# Nanobody variants against small ribosomal subunit protein bS20

The target is small ribosomal subunit protein bS20 from Magnetococcus marinus.

Target sequence: MANHKSALKRIRQSAKRTVANRIDKARMRTFAKKVLAAVEAGDVELAQQTLRDATSVISRTAQRGVIHTNQASRRIARLNSHVKKLAVAAAS

Starting nanobody, numbered sequentially along the chain: QLQLVESGGGLVQAGGSMRLSCAASGTFDIIRMGWHRQAPGKQRELVAKIVGKRITYDDSVKGRFTISRDNTKNTVYLQMNSLKVEDTAVYYCAAIPYGNPEDMYWGQGTQVTVSS

Predicted starting complex, target first:
Amino acid sequence: MANHKSALKRIRQSAKRTVANRIDKARMRTFAKKVLAAVEAGDVELAQQTLRDATSVISRTAQRGVIHTNQASRRIARLNSHVKKLAVAAAS
Amino acid sequence: QLQLVESGGGLVQAGGSMRLSCAASGTFDIIRMGWHRQAPGKQRELVAKIVGKRITYDDSVKGRFTISRDNTKNTVYLQMNSLKVEDTAVYYCAAIPYGNPEDMYWGQGTQVTVSS
């Protein structure tokens, strides 16, 4: 009987953590989309600002254990590459 | 290899209009397209560029020239209105592909001559 009660508690806590992780991942994707939208618009200043914001969100998501630090690094590097290409093309 | 083919230059009277076209060949994604010009004895200067959706004009052509781009054909246009003798130059199409954003590719140029 004690093991049954403990199993039900574990199921409830796992469901809460799953929802929290989905919220964090969705927030990461939203901020990444803002970076790419700024790049598509050709707006270097906005792209650089949204990159800083997305970097913060992705890094915090990794600090909370929702994603691995290697995944966070890859996501940030990909966004940075897009912003760097835009900045180089616009400056000439 | 990215190649640019310009058309539309020639002789026009002051106050007249002319339209330049430039098509980029190949399968490149192009981040920037634009136009430069070089008058006799002067350095090549930017006239207009499109980076993404953002358009920039040199102050000397604002309100008279219009740049536009057809992304489905990788083609850029320059509509030149209210032409002045000082607009006389060789006009060059320029493009920067996403793959090599430090490399600018140039057309062969087309002569625009504005007579008074």

All structures and binding effects described here come from computation, and none has been measured.

## Variant 1: Y98R

Binder Y98, in CDR3, rests against target K85, and the substitution trades its aromatic ring for a positively charged arginine. Note on Y98R: it weakens predicted affinity for the target. The starting design remains the current lead.

The variant has no reliable modelled pose, so its contacts are unknown. A ring can lie along the hydrocarbon stem of a lysine, whereas arginine probably offers a poorer surface and brings like charges together.

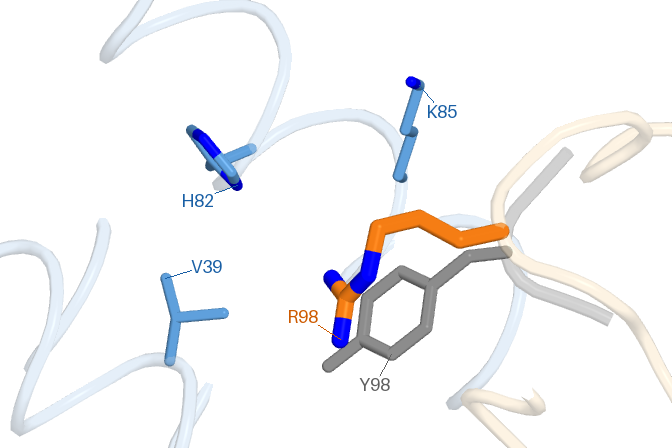
Y98R beside target V39, H82 and K85, with the old side chain in gray, the new one in orange and target residues in blue. In every panel, a dashed line is a polar contact in that particular model; only those that persist from model to model count as bonds in the text.

## Variant 2: I31F

In CDR1, binder I31 sits against target L86 and A89. Phenylalanine keeps the position hydrophobic but makes it larger and flatter. Predicted binding with I31F worsens sharply, and I31 stays.

The variant cannot be placed on the target with any certainty. Both target residues belong to a helix, and the space against it may suit a compact branched side chain while leaving too little room for a rigid ring.

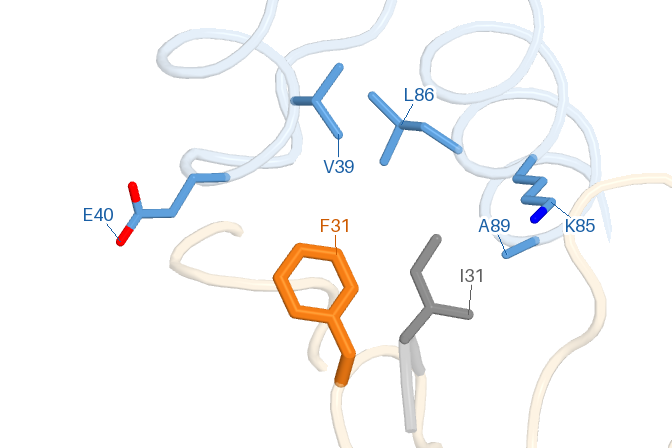
I31F, overlaid on the earlier design's pose, with target V39, E40, K85, L86 and A89.

## Variant 3: G99S

Binder G99, in CDR3, makes no lasting contact with the target, and serine gives it a small polar side chain. Entry for G99S: relative to the current lead, predicted binding improves. The substitution is carried forward.

S99 has no steady partner on the target either, so contacts do not explain the gain. One possibility is that replacing a flexible glycine helps CDR3 hold a shape suited to binding.

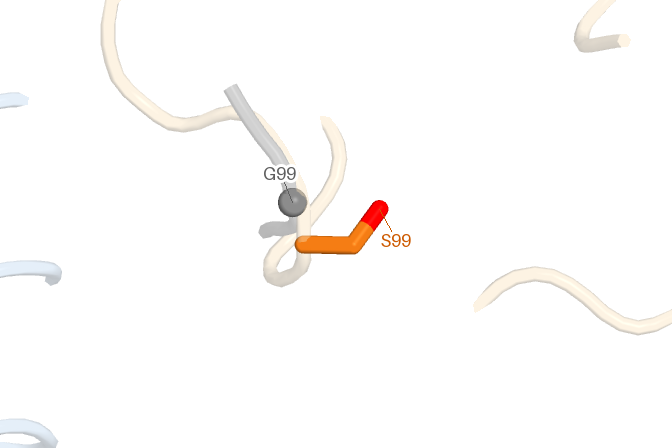
G99S, with no target residue near enough to be drawn.

## Variant 4: V51T

Binder V51, in CDR2, meets target A90. Threonine has nearly the same shape, with a hydroxyl in place of one methyl group. Note on V51T: it greatly weakens predicted affinity, and the current lead keeps valine.

No dependable pose emerges. Since size hardly changes, polarity is the likely cause: a hydroxyl pressed against an alanine methyl would give up water without gaining a hydrogen bond in return.

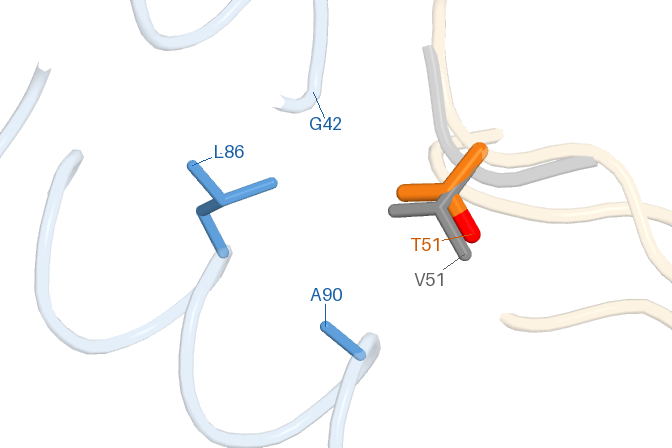
V51T, superimposed on the earlier design's pose, with target G42, L86 and A90.

## Variant 5: E102Y

Binder E102, in CDR3, only grazes target V88 in the current lead. Tyrosine removes its negative charge and adds a broad ring. Modelled binding with E102Y worsens, so the substitution is dropped.

Y102 does settle against V88, but neighbouring binder P101 loses its own contact with that residue. The ring seems to take over an existing interaction, and the exchange may cost more than it returns.

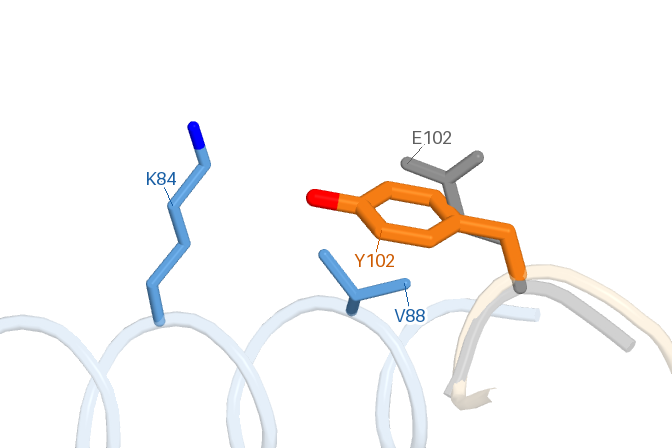
E102Y near target K84 and V88.

## Variant 6: I96Y

Binder I96, in CDR3, lies against target A89 and is replaced here by the much bulkier tyrosine. Entry for I96Y: compared with the current lead, predicted binding deteriorates severely. I96 is retained.

The modelled complex is too uncertain to read contacts from. Alanine lets the binder approach the target helix closely, and a long aromatic side chain could wedge the two surfaces apart.

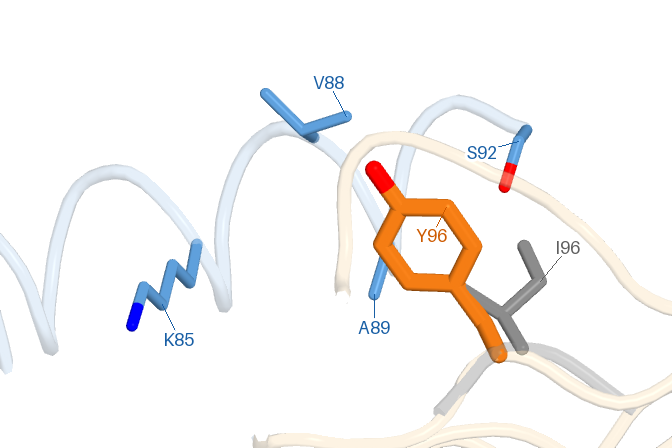
I96Y with target K85, V88, A89 and S92.

## Variant 7: I96T

The same binder isoleucine, in contact with target A89, now becomes threonine, which is also branched but smaller and more polar. Note on I96T: it leaves predicted affinity about where it is. The current lead does not change.

T96 just brushes target A89 and S92. Binder R32 gains a hydrogen bond to S92 and loses one to the A89 backbone, while binder K49 gains one to the S92 backbone. These shifts may offset the looser packing. Position 96 appears to tolerate a smaller side chain much better than a larger one.

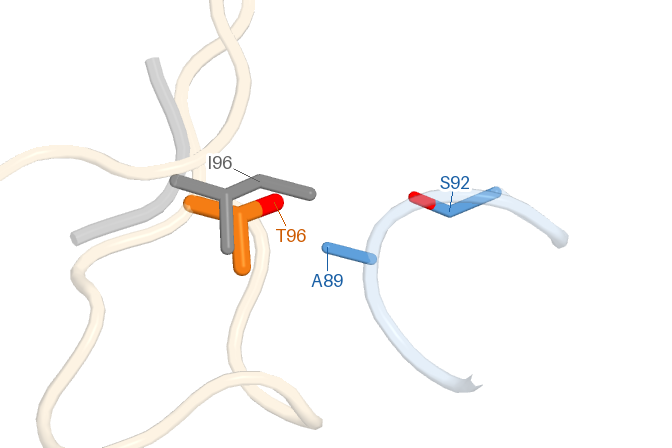
I96T next to target A89 and S92.

## Variant 8: G52T

Binder G52, in CDR2, makes only glancing contact with target E40, A41 and G42, where a helix gives way to a loop. Threonine adds a branched side chain bearing a hydroxyl. Predicted binding with G52T improves, and the current lead becomes G52T/G99S.

T52 forms hydrogen bonds to the backbone of target V39, E40 and G42 and nestles against E40. Binder K53 gives up its backbone hydrogen bond and packing with target A41, gaining packing and a salt bridge with E40. Binder I31 loses contact with target L86.

The end of a helix exposes backbone groups that lack partners within the helix, and a short hydroxyl side chain is well suited to meet them. That, together with the shift of K53, probably accounts for the gain.

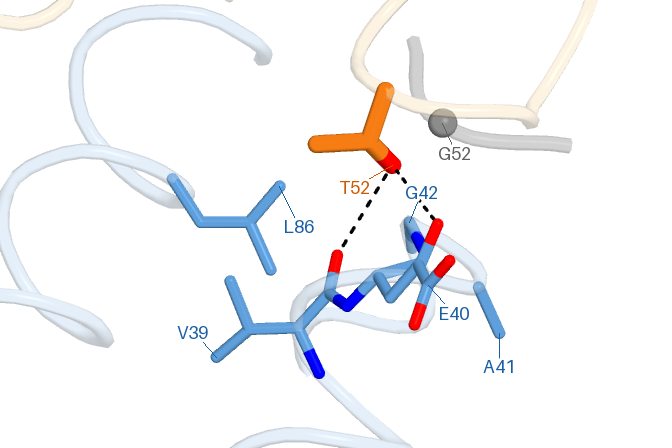
G52T among target V39, E40, A41, G42 and L86.

## Variant 9: K53Y

Binder K53, in CDR2, now engages target E40 through packing, a salt bridge and a hydrogen bond between the two backbones. The variant puts an uncharged tyrosine there. Entry for K53Y: against the current lead, computed binding deteriorates sharply. K53 stays.

Y53 still leans on E40, but the salt bridge and the backbone hydrogen bond are both gone. Packing alone seems a poor replacement for polar interactions with this acidic residue.

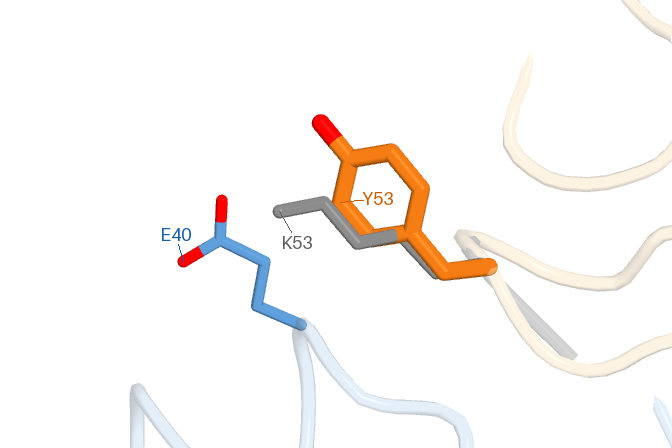
K53Y beside target E40.

## Variant 10: R54Y

Binder R54, also in CDR2, lies along target G42 and D43 and forms a salt bridge with D43. Tyrosine is similarly large but neutral. Note on R54Y: it lowers predicted affinity for the target and is not kept.

Y54 holds on to G42 but loses D43. Elsewhere, binder Y98 packs more firmly against target K85, which apparently cannot make up for the missing charge pair.

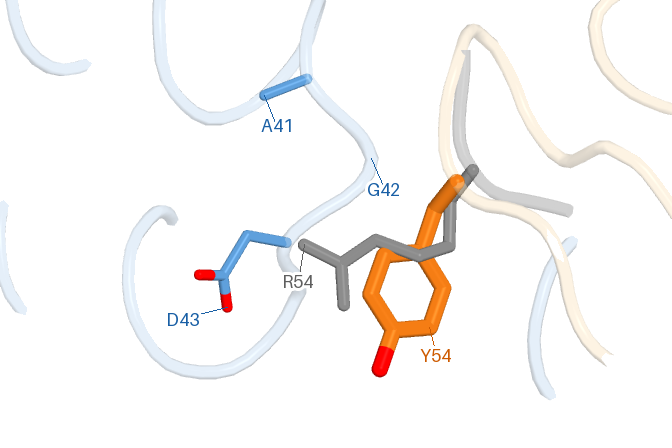
R54Y with target A41, G42 and D43.

## Variant 11: V51M

Binder V51, the CDR2 residue against target A90, becomes methionine, which is nonpolar like valine but longer and unbranched. Expected binding with V51M worsens greatly, and the current lead stands.

No trustworthy pose is available, but the extra length may crowd a tight spot. Taken with V51T, the result suggests that this position needs a side chain that is both compact and nonpolar.

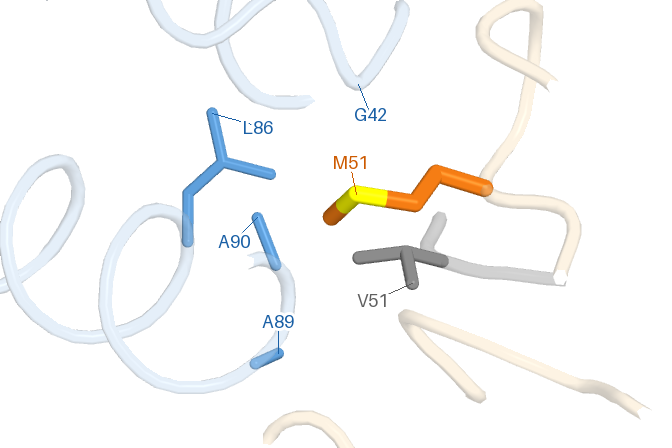
V51M near target G42, L86, A89 and A90.

## Variant 12: K53H

Histidine replaces binder K53, which packs against target E40 and pairs with both its charge and its backbone. Entry for K53H: relative to the current lead, predicted binding deteriorates. Lysine is retained.

H53 stays against E40 and forms hydrogen bonds to its side chain and backbone, but makes no salt bridge. Histidine is mostly uncharged near neutral pH. Keeping polar contacts while losing the charge pair would explain why it falls between lysine and tyrosine.

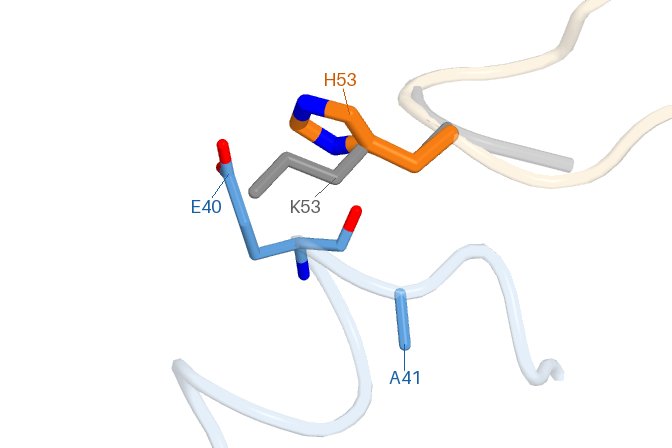
K53H alongside target E40 and A41.

## Variant 13: R32Y

Binder R32, in CDR1, packs against target A89 and S92 at the end of the chain and forms hydrogen bonds to the backbone of both. The variant substitutes tyrosine. Note on R32Y: it weakens modelled affinity by a wide margin, so R32 stays.

The variant's placement on the target is unresolved. Arginine can bend to offer several hydrogen bond donors to backbone oxygens, while a stiff ring probably cannot match that reach and may also get in the way.

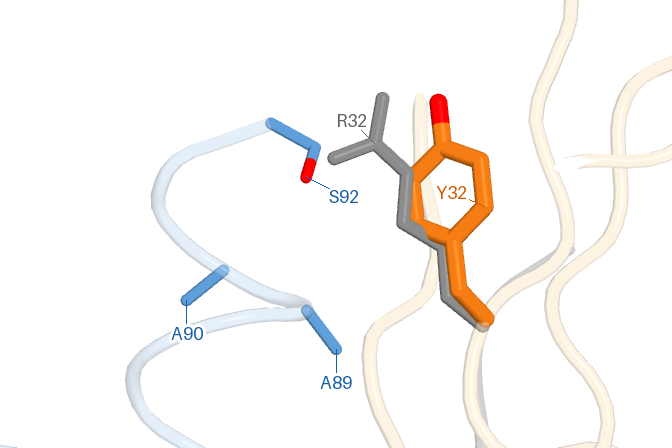
R32Y, laid over the earlier design's pose, with target A89, A90 and S92.

## Variant 14: R32G

Glycine removes the whole side chain of binder R32, the partner of target A89 and S92. Predicted binding with R32G worsens, and the current lead is unchanged.

G32 has no stable contact with the target. Binder K49 picks up a hydrogen bond to the S92 backbone, and binder K53 gains contact with target A41. Binder V51 shifts from target A90 to A89, and binder R54 no longer packs against target D43. This rearrangement seems not to replace what arginine supplies. The loss is milder than with tyrosine, perhaps because a gap is easier to accommodate than misplaced bulk.

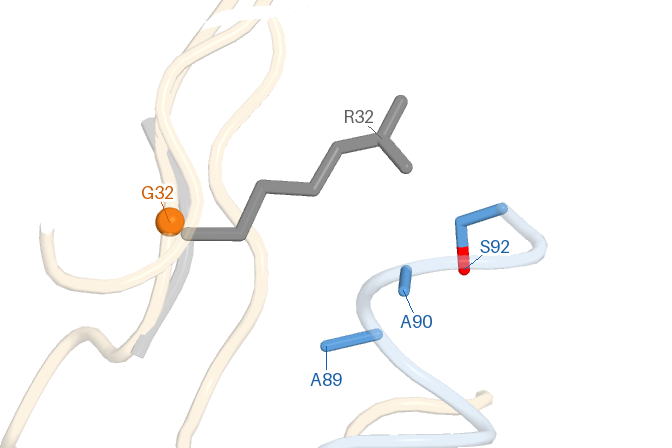
R32G facing target A89, A90 and S92.

## Variant 15: R54Q

Binder R54, which contacts target G42 and forms the salt bridge with D43, becomes the shorter, neutral glutamine. Entry for R54Q: compared with the current lead, expected binding declines. Arginine is kept.

Q54 touches G42 but not D43, while binder K53 and Y98 gain packing against target A41 and K85, respectively. Glutamine and tyrosine both lose D43 and both fare worse, which points to the charge and reach of arginine as the useful features.

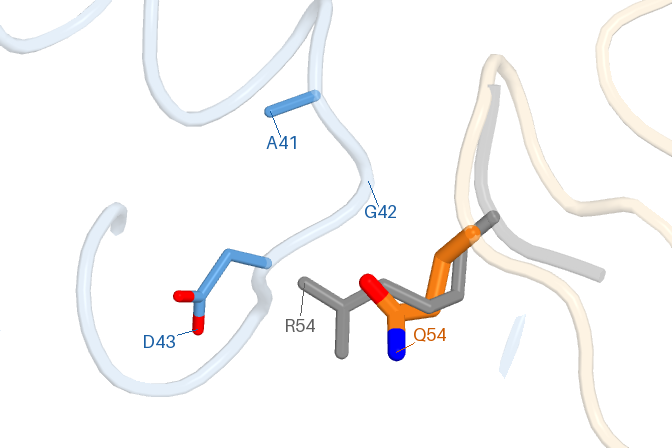
R54Q beside target A41, G42 and D43.

## Variant 16: Y98W

In the current lead, binder Y98 in CDR3 only skims target K85. Tryptophan keeps the position aromatic and enlarges the ring system. Note on Y98W: it improves predicted affinity for the target and joins the current lead.

W98 packs against K85, and binder I31 regains its contact with target L86. The broader ring probably covers more of the lysine's hydrocarbon stem, without the charge repulsion suspected for Y98R.

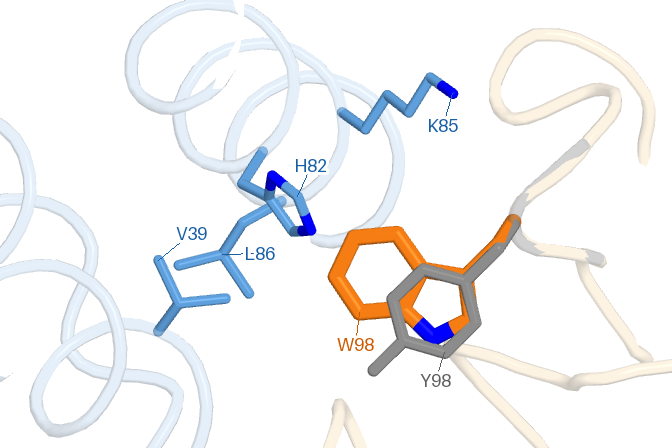
Y98W with target V39, H82, K85 and L86.

## Final design: G52T/Y98W/G99S

The best design overall carries G52T/Y98W/G99S. Its predicted binding is far better than that of the starting nanobody, although the interface is modelled with only moderate confidence.

Final sequence: QLQLVESGGGLVQAGGSMRLSCAASGTFDIIRMGWHRQAPGKQRELVAKIVTKRITYDDSVKGRFTISRDNTKNTVYLQMNSLKVEDTAVYYCAAIPWSNPEDMYWGQGTQVTVSS

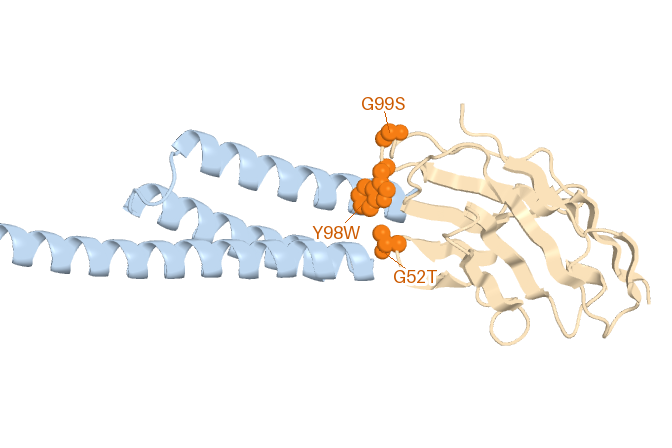
The whole final complex, with the target in pale blue, the binder in pale orange and the side chains changed by G52T/Y98W/G99S as orange spheres.

## What this target wants from a binder

Along the target helix from K85 to A90, the predictions favor close nonpolar packing. Binder I31 meets L86 and A89, V51 meets A90, and I96 meets A89. These positions do best with compact, branched side chains. Rings at 31 and 96, and extra length or polarity at 51, are strongly disfavored, although 96 tolerates threonine. Bulk is favored at binder position 98, where a large aromatic suits target K85 and arginine does not. Binder P101 and E102 cover target V88, and tyrosine at 102 is best avoided.

Across target V39 to D43, the predictions favor polar partners in CDR2: threonine at 52 for the exposed backbone, and positive charges at 53 and 54 for E40 and D43. Every neutral replacement tried at 53 or 54 lowers predicted affinity.

At the end of the target chain, binder R32 and K49 supply hydrogen bonds to the backbone, and arginine at 32 is favored over both tyrosine and glycine. Away from direct contact, the predictions also prefer serine to glycine at binder position 99, possibly because it steadies CDR3.